Substitutions in a minibinder against a Vibrio outer membrane protein

The target was an outer membrane protein beta-barrel domain-containing protein from Vibrio.

Target sequence: MKNLNRTAFAWLAMILPCTAFSAGFENSAFIVKGGTSSFNDTDTKDAFSGSAVGIELFNLQQAPIFSAILGGGYLSHTRQDASKGEDALKIADTSLGFALGIGFTENVSVYGKLGLSYLETDIKNYRSADLGHKVYGLGLNSGVGIMYHLGQLSLGAEFIRNDIAQNNSSSVDYLNGTYSNWYITAGYAF

Starting binder sequence: EHPMTKEELKALFDRTVAKAKELEKQGPEGRFLAFFEKSLLFFEIVKYLEDTGNWLDLFDIFGL

In silico complex, binder last:
Amino acid sequence: MKNLNRTAFAWLAMILPCTAFSAGFENSAFIVKGGTSSFNDTDTKDAFSGSAVGIELFNLQQAPIFSAILGGGYLSHTRQDASKGEDALKIADTSLGFALGIGFTENVSVYGKLGLSYLETDIKNYRSADLGHKVYGLGLNSGVGIMYHLGQLSLGAEFIRNDIAQNNSSSVDYLNGTYSNWYITAGYAF
Amino acid sequence: EHPMTKEELKALFDRTVAKAKELEKQGPEGRFLAFFEKSLLFFEIVKYLEDTGNWLDLFDIFGL
């Protein structure tokens, strides 16, 4: 865990500064988000529902050329709990990506996100083989959102979709499909 | 290792924000270093939440 976090840290630190090249912006925000979780398995067609919480470092800066256009990036960690009867999925998602948006007033922005997720899922009673209950993999993370800014405070809502593929060393333990979230967001800009 | 207390994490948050703001005044290299510091803080917060499960503490830490 610690070694992985430090390696991921170094990687993320090298990638994200490209999005922060815009001069004059200090508006990174730490975002807390909570909402719904929904997962649809592409192989079985089973549907799971539940809740999610997350934290995000979000940078969305005014483009130098067009004052209404915003660009930036995000680094997120979320926990999803989704179930269907006694079958349960606990998903840990760490995602990194880019954001593009439009400012409508000095207080409102609308944005889209596109990035990649690293996923760990604990599977309970669903698709389990005797070999393990945890799968790992990647996802294509995308979404849209709206944010209202009141000084350092930001409040908003966003919808996130993740198209995922996960397995473990055993070929019989896998989890492929789409999870999605409706979030309410609150944050501190600094 | 023991997880940070809420108070220790708040202190780290405040120090990191202050350090990042100072670094950002130093030009492009400073802005890079500030973002790196914020990313380190991000993973410390993730670790705190994974260790404690106290997601509501974030409102106090962020000053919300």
């Amino acid at each position: 865990m610690k070694n992985l976090n430090r390696t991921a840290f170094a990687w993320l630190a090298m990638i994200l500064p490209c999005t922060a090249f815009s001069a004059g912006f200090e508006n990174s925000a730490f975002i807390v988000k909570g909402g719904t979780s929904s997962f649809n398995d592409t192989d079985t067609k089973d549907a799971f529902s539940g809740s999610a919480v997350g934290i995000e470092l979000f940078n969305l800066q005014q483009a130098p050329i067009f004052s209404a256009i915003l660009g930036g990036g995000y680094l997120s960690h979320t926990r999803q709990d989704a179930s269907k009867g006694e079958d349960a999925l606990k998903i840990a998602d760490t995602s990194l990506g880019f954001a593009l948006g439009i400012g409508f007033t000095e207080n409102v922005s609308v944005y889209g996100k596109l990035g990649l997720s690293y996923l760990e899922t604990d599977i309970k009673n669903y698709r389990s083989a005797d070999l393990g209950h945890k799968v790992y993999g990647l996802g294509l993370n995308s979404g849209v959102g709206i944010m209202y800014h009141l000084g350092q405070l930001s409040l908003g809502a966003e919808f996130i979709r993740n198209d995922i593929a996960q397995n473990n060393s055993s070929s019989v333990d896998y989890l492929n499909g789409t999870y999605s979230n409706w979030y309410i967001t609150a944050g501190y800009a600094f | 290792e023991h997880p940070m207390t809420k108070e220790e994490l708040k202190a780290l948050f405040d120090r990191t924000v202050a350090k990042a703001k100072e670094l950002e005044k130093q030009g492009p290299e400073g802005r890079f270093l500030a973002f790196f510091e914020k990313s380190l803080l991000f993973f410390e917060i993730v670790k705190y939440l994974e260790d404690t499960g106290n997601w509501l503490d974030l409102f106090d830490i962020f000053g919300l």

All structures and binding effects described here were predicted computationally, not measured at the bench.

Variant 1. The starting design, the initial reference, received aspartate in place of Glu50 and tyrosine in place of Trp55. Glu50, in binder helix 2, had hydrogen-bonded to target His77 and formed a salt bridge with Arg79; Trp55, in helix 3, had covered target Val53, Gly54 and Ile55. Predicted binding was weaker, and the pair was dropped. Asp50 paired with target Arg6 and Arg79 but lost His77, while Tyr55 lost target Ile55. Shorter reach at either position could have contributed.

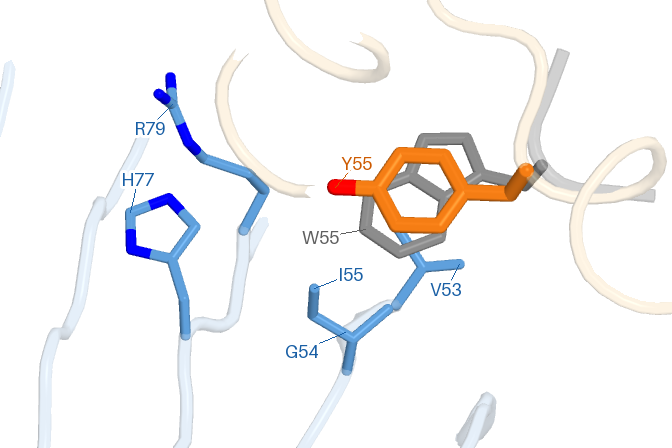
Tyrosine (orange) in place of Trp55 (gray), with target residues in blue, including Val53, Gly54 and Ile55. Each close-up shows one of several predicted models, with close polar atoms joined by dashes; the text follows the consensus of the predictions, so the two can differ.

Variant 2. Helix 2 took glutamine in place of Lys38 and phenylalanine in place of Leu41. Lys38 had hydrogen-bonded to target Ser28 and lain against Leu57 and Phe190, while Leu41 had touched target Phe30. The pair was predicted to be tolerated, without gain, and the reference stood. Gln38 kept the same partners, suggesting that a positive charge was not essential there. Phe41 made no lasting target contact.

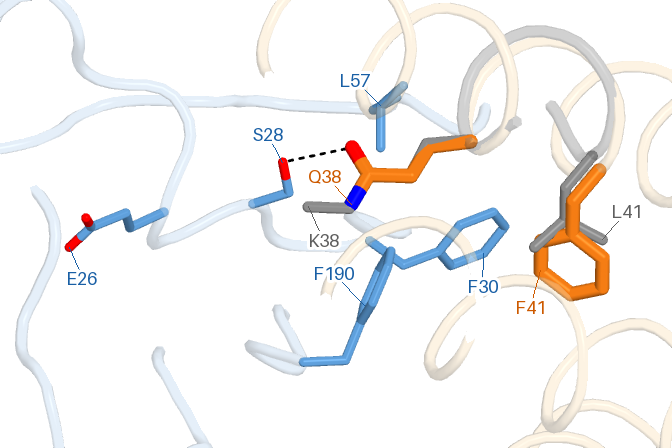
Glutamine in place of Lys38 and phenylalanine in place of Leu41, near target Ser28, Phe30, Leu57 and Phe190.

Variant 3. Isoleucine was put in place of Phe13, a helix 1 residue resting on target Phe30 and Tyr188. Predicted binding was essentially unchanged, and Phe13 was kept. Ile13 had no persistent partner on the target, so these aromatic contacts appeared dispensable in this setting.

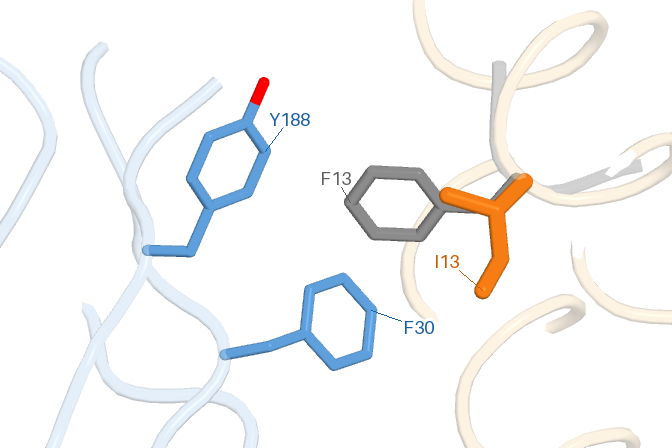
Isoleucine in place of Phe13, beside target Phe30 and Tyr188.

Variant 4. Tyrosine in place of Trp55 was tested alone, changing the ring over target Val53, Gly54 and Ile55. It matched the reference in silico and was not adopted. Tyr55 again lost target Ile55, while binder Glu24 gained a hydrogen bond to target Asn27. The cost in variant 1 therefore probably involved Asp50, alone or combined with the tyrosine.

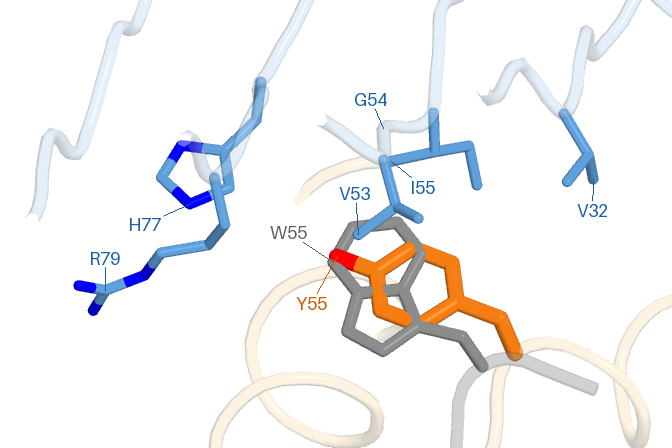
Tyrosine in place of Trp55, by target Val53, Gly54 and Ile55.

Variant 5. Helix 3 received phenylalanine in place of both Trp55 and Leu58. Trp55 had spanned target Val53 to Ile55, and Leu58 had sat against target Val32 and Ile55. The pair was predicted to destabilize the complex greatly and was discarded. Phe55 only grazed target Val53, and Phe58 lay on target Phe30 and Val32. Neither reached target Ile55, suggesting a poorer fit to the strands despite the retained hydrophobicity.

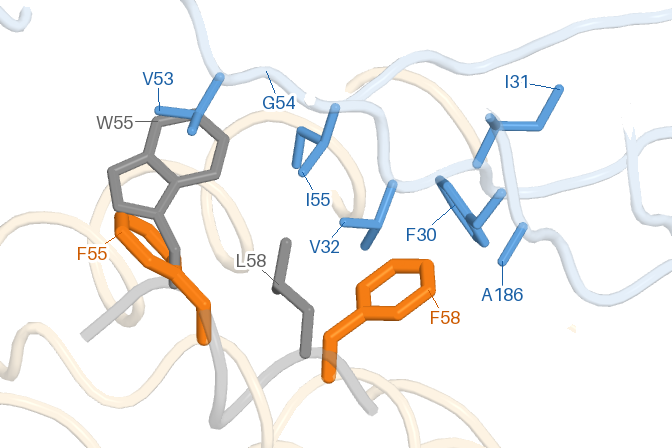
Phenylalanine in place of Trp55 and Leu58, with target Phe30, Val32, Val53 and Ile55.

Variant 6. Methionine went in place of Arg31, a helix 2 residue that only brushed Ala23 in a target loop. This was a poorer predicted binder, so arginine stayed. Met31 made the same marginal contact, leaving the result unexplained by the contacts.

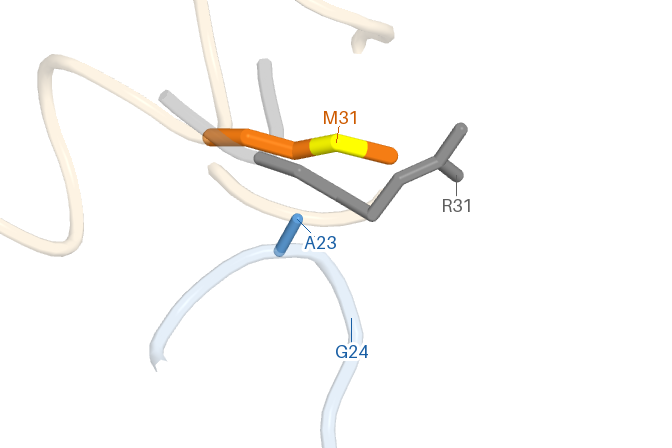
Methionine in place of Arg31, near target Ala23 and Gly24.

Variant 7. Alanine was placed in helix 2 in place of Phe42, whose ring had lain among target Phe30, Ile55, Glu56, Leu57, Leu75, Ser76 and His77. Predicted binding was far weaker, and the substitution was rejected. No reliable bound arrangement emerged. A methyl group presumably could not fill the space the ring had occupied across these strands, pointing to Phe42 as an anchor.

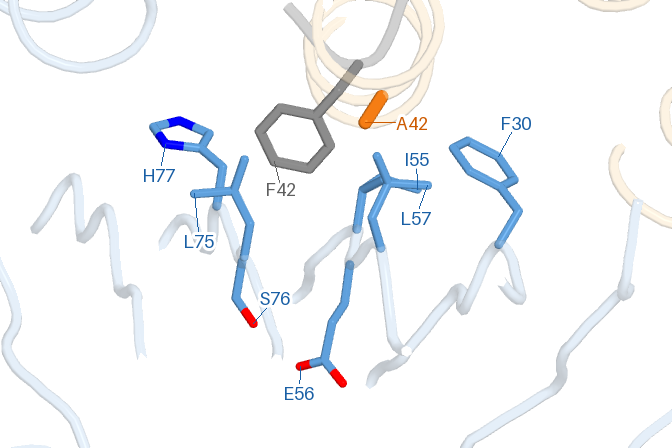
Alanine in place of Phe42, among target Phe30, Ile55, Leu57, Leu75 and His77.

Variant 8. This combined valine in place of Phe13, which had touched target Phe30 and Tyr188, with leucine in place of Trp55, which had covered target Val53 to Ile55. It underperformed in silico and was set aside. Val13 lost regular contact, Leu55 moved to target Val32, and binder Glu50 lost its hydrogen bond to target His77. Since Ile13 had shed the same contacts harmlessly, position 55 was the likelier cause, though it was not isolated.

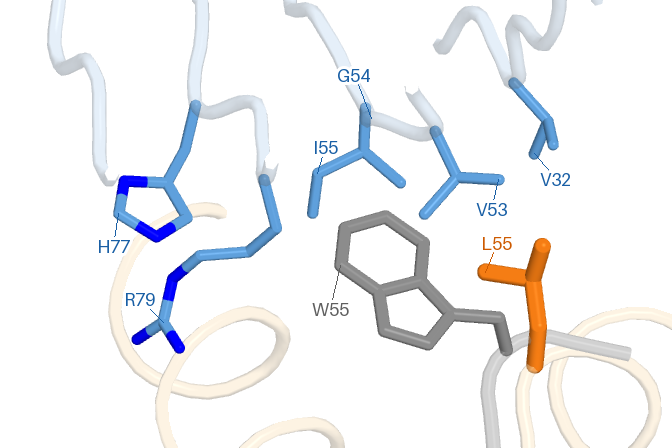
Leucine in place of Trp55, with target Val32, Val53, Gly54 and Ile55.

Variant 9. The binder took aspartate in place of Glu24 in helix 1 and arginine in place of Leu49 in helix 2. The old residues had only skimmed target Glu26 and Ile55, respectively. Predicted binding held about level, and neither substitution was retained. Asp24 had no stable partner, while Arg49 lay against target Ile55, probably through the hydrocarbon part of its side chain.

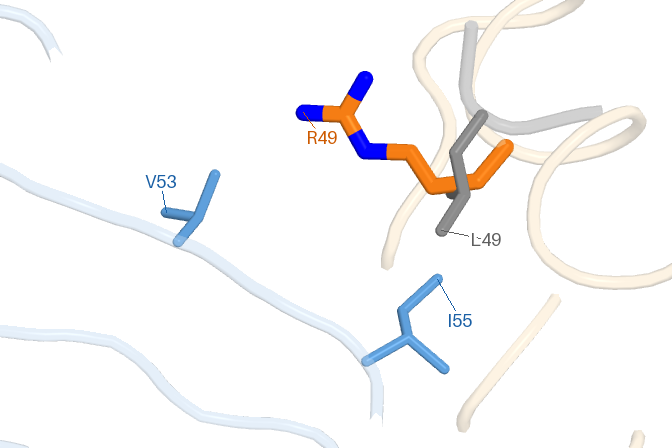
Arginine in place of Leu49, near target Val53 and Ile55.

Variant 10. Helix 2 was given isoleucine in place of Leu40, which had no regular target contact, and methionine in place of Ile45, which had touched target Phe30 and Ile55. The pair was predicted to be neutral and was not kept. Ile40 likewise found no partner, and Met45 preserved both contacts, suggesting that this patch accepted nonpolar side chains of different shapes.

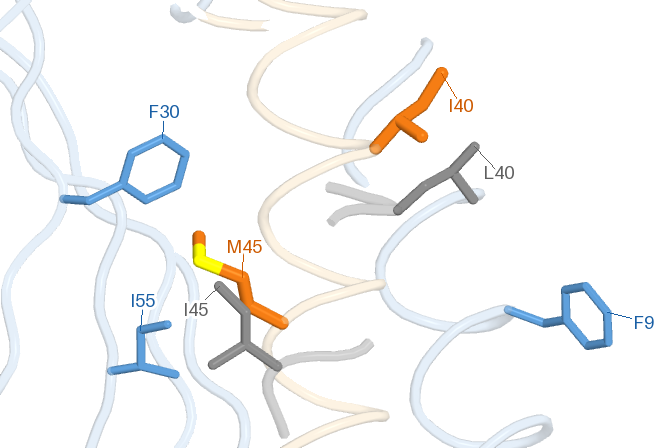
Isoleucine in place of Leu40 and methionine in place of Ile45, with target Phe9, Phe30 and Ile55.

Variant 11. Isoleucine in place of Phe35 was paired with aspartate in place of Glu50, both in helix 2. Phe35 had rested on target Leu57, and Glu50 had engaged target His77 and Arg79. The pair was predicted to stabilize the complex and became the reference. Ile35 had no consistent target contact, Asp50 kept only the Arg79 salt bridge, and binder Phe59 gained target Val32. The binder may have settled better against the strands, but neither substitution could be credited alone.

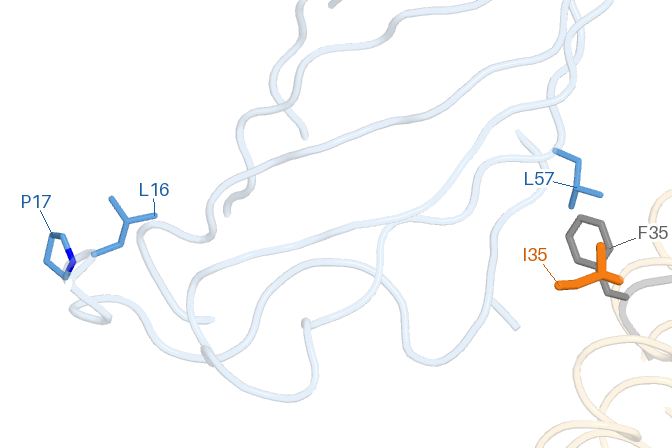
Isoleucine in place of Phe35, near target Leu16, Pro17 and Leu57.

Variant 12. The new reference received tyrosine in place of Phe13, which had lain on target Phe30 and Tyr188. This was predicted to be highly damaging and was dropped. The binder shifted, with Tyr13 touching target Phe30 and Phe190 and binder Phe43 reaching target Phe9. Because isoleucine had been tolerated earlier, losing Tyr188 seemed an insufficient explanation; more likely, the added hydroxyl fitted poorly in these nonpolar surroundings.

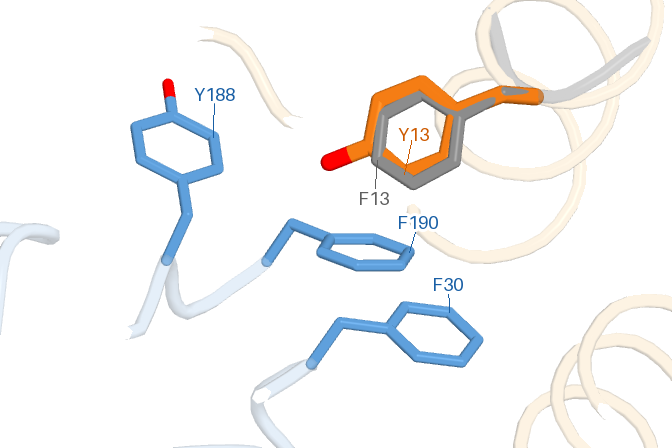
Tyrosine in place of Phe13, with target Phe30, Tyr188 and Phe190 and the earlier binder superimposed on the variant's pose.

Variant 13. Tyrosine in place of Trp55, the ring over target Val53, Gly54 and Ile55, was now tried alongside Ile35 and Asp50. Predicted binding was weaker, and tryptophan remained. Tyr55 again lost target Ile55, although binder Leu49 picked it up. Read with variants 1 and 4, this suggested that the smaller ring was acceptable with Glu50 but costly with Asp50.

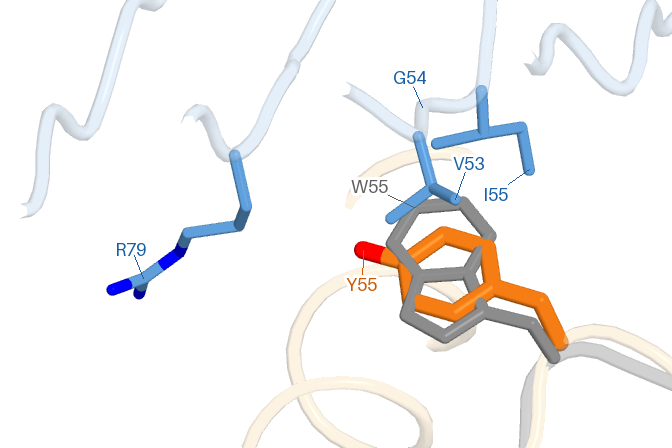
Tyrosine in place of Trp55, with target Val53, Gly54, Ile55 and Arg79 and the earlier binder overlaid on the variant's pose.

Variant 14. Helix 2 took glutamate in place of Lys38 and aspartate in place of Phe42. Lys38 had contacted target Ser28, Leu57 and Phe190, and Phe42 the patch around target Phe30, Ile55 and Leu75. The variant underperformed severely in silico and was discarded. It yielded no dependable pose. Given the alanine result, losing the ring could have sufficed, and burying a carboxylate near target Glu56 would probably add to the cost. The effect of Glu38 could not be separated.

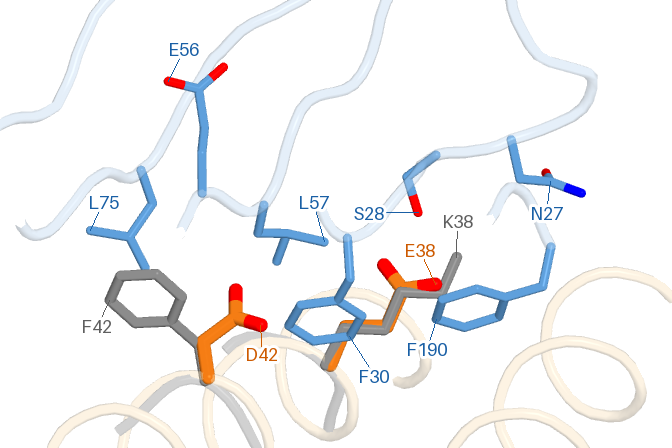
Glutamate in place of Lys38 and aspartate in place of Phe42, overlaid on the reference pose by target Ser28, Phe30, Glu56 and Leu57.

Variant 15. Aspartate in place of Glu24 was tested alone. In this reference, Glu24 had touched and hydrogen-bonded to target Asn27. The substitution was predicted to be advantageous and was carried into a new reference. Asp24 merely grazed target Phe25, but binder Ile35 gained Thr19 on a target helix and binder Phe62 gained target Ile31. The benefit may have been indirect and dependent on context, since Asp24 had brought no net gain alongside Arg49 in variant 9.

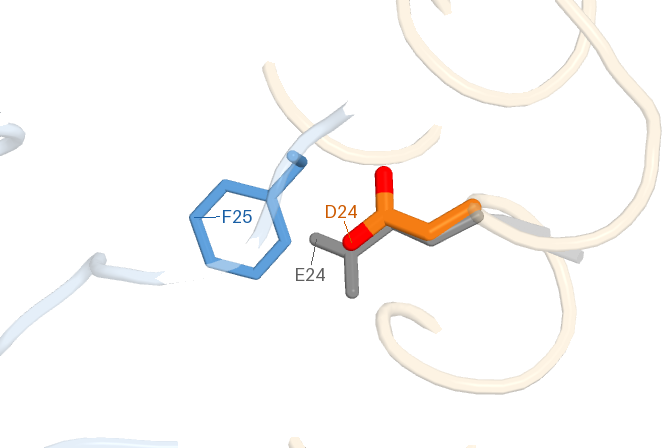
Aspartate in place of Glu24, near target Phe25, with the earlier binder superimposed on the variant's pose.

Variant 16. This introduced glutamine in place of Lys21, which had lain against target Phe190 from helix 1, and aspartate in place of Leu58, which had touched target Val32 and Ile55. It was a much poorer predicted binder, and the reference stood. The binder moved: Gln21 barely reached target Gln152 and Phe190, and Asp58 ended up near the like charge of target Asp81. Putting a charge on a hydrophobic patch was a plausible cause, although Gln21 may have contributed.

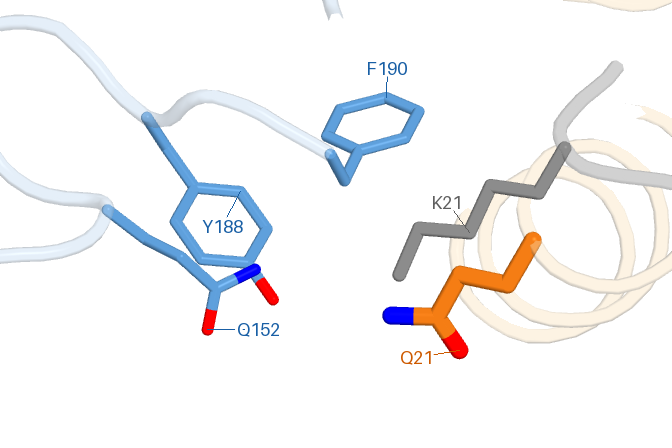
Glutamine in place of Lys21, near target Gln152, Tyr188 and Phe190.

Variant 17. Lysine in place of Asp24 was combined with phenylalanine in place of Leu49. The old residues had only brushed target Phe25 and Ile55, respectively. The pair was predicted to be strongly destabilizing and was rejected. Lys24 hydrogen-bonded to the target backbone at Glu26 and Phe190, and Phe49 met target Val53, His77 and Arg79. However, binder Lys21, Ile35 and Trp55 lost target Phe190, Thr19 and Arg79, respectively, so the larger side chains may have displaced more useful contacts.

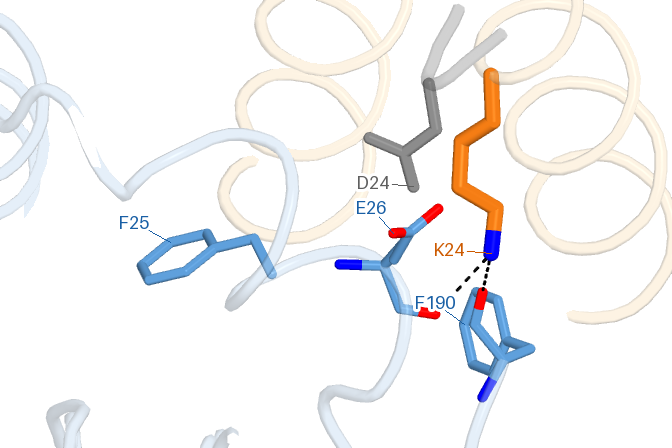
Lysine in place of Asp24, with target Phe25, Glu26 and Phe190.

The best design was variant 15, with aspartate in place of Glu24 and Glu50 and isoleucine in place of Phe35. Its predicted binding was far stronger than that of the starting design, and its interface was modelled with confidence.

Final binder sequence: EHPMTKEELKALFDRTVAKAKELDKQGPEGRFLAIFEKSLLFFEIVKYLDDTGNWLDLFDIFGL

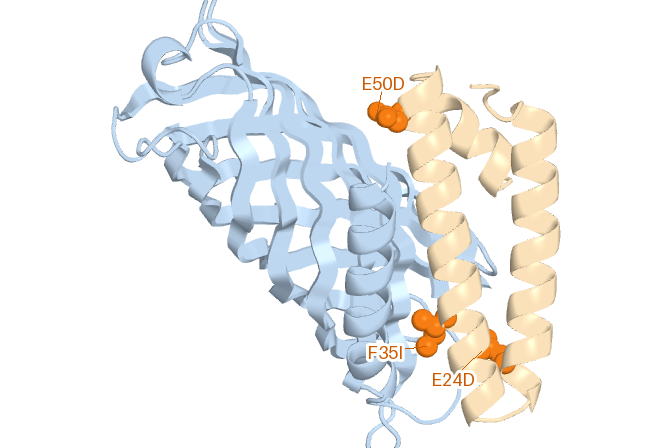
The final complex, with the target in pale blue, the binder in pale orange and the side chains that differ from the start as orange spheres.

Overall, the predictions favored broad nonpolar coverage of the target's strands. Binder Phe42 was the clearest anchor, setting a large ring among target Phe30, Ile55 and Leu75. Trp55 was the most dependable cover for target Val53 to Ile55, and binder Ile45, Leu58, Phe59 and Phe62 extended the surface across target Phe30 and Val32. Binder Phe13, Val17 and Lys21 met target Tyr188 or Phe190, while Phe32, Ile35, Phe36 and Phe43 reached the target's helical residues.

At the margins, the models favored a long hydrogen-bonding side chain at binder position 38 for target Ser28, an acid at 50 for target Arg79, a short acid at 24, and arginine over methionine at 31. They argued against a small or charged residue at 42 and tyrosine at 13, and against shrinking Trp55 alongside Asp50. Paired substitutions also cautioned against phenylalanine or aspartate at 58 and against enlarging 24 and 49 together, where new contacts came with much weaker predicted binding.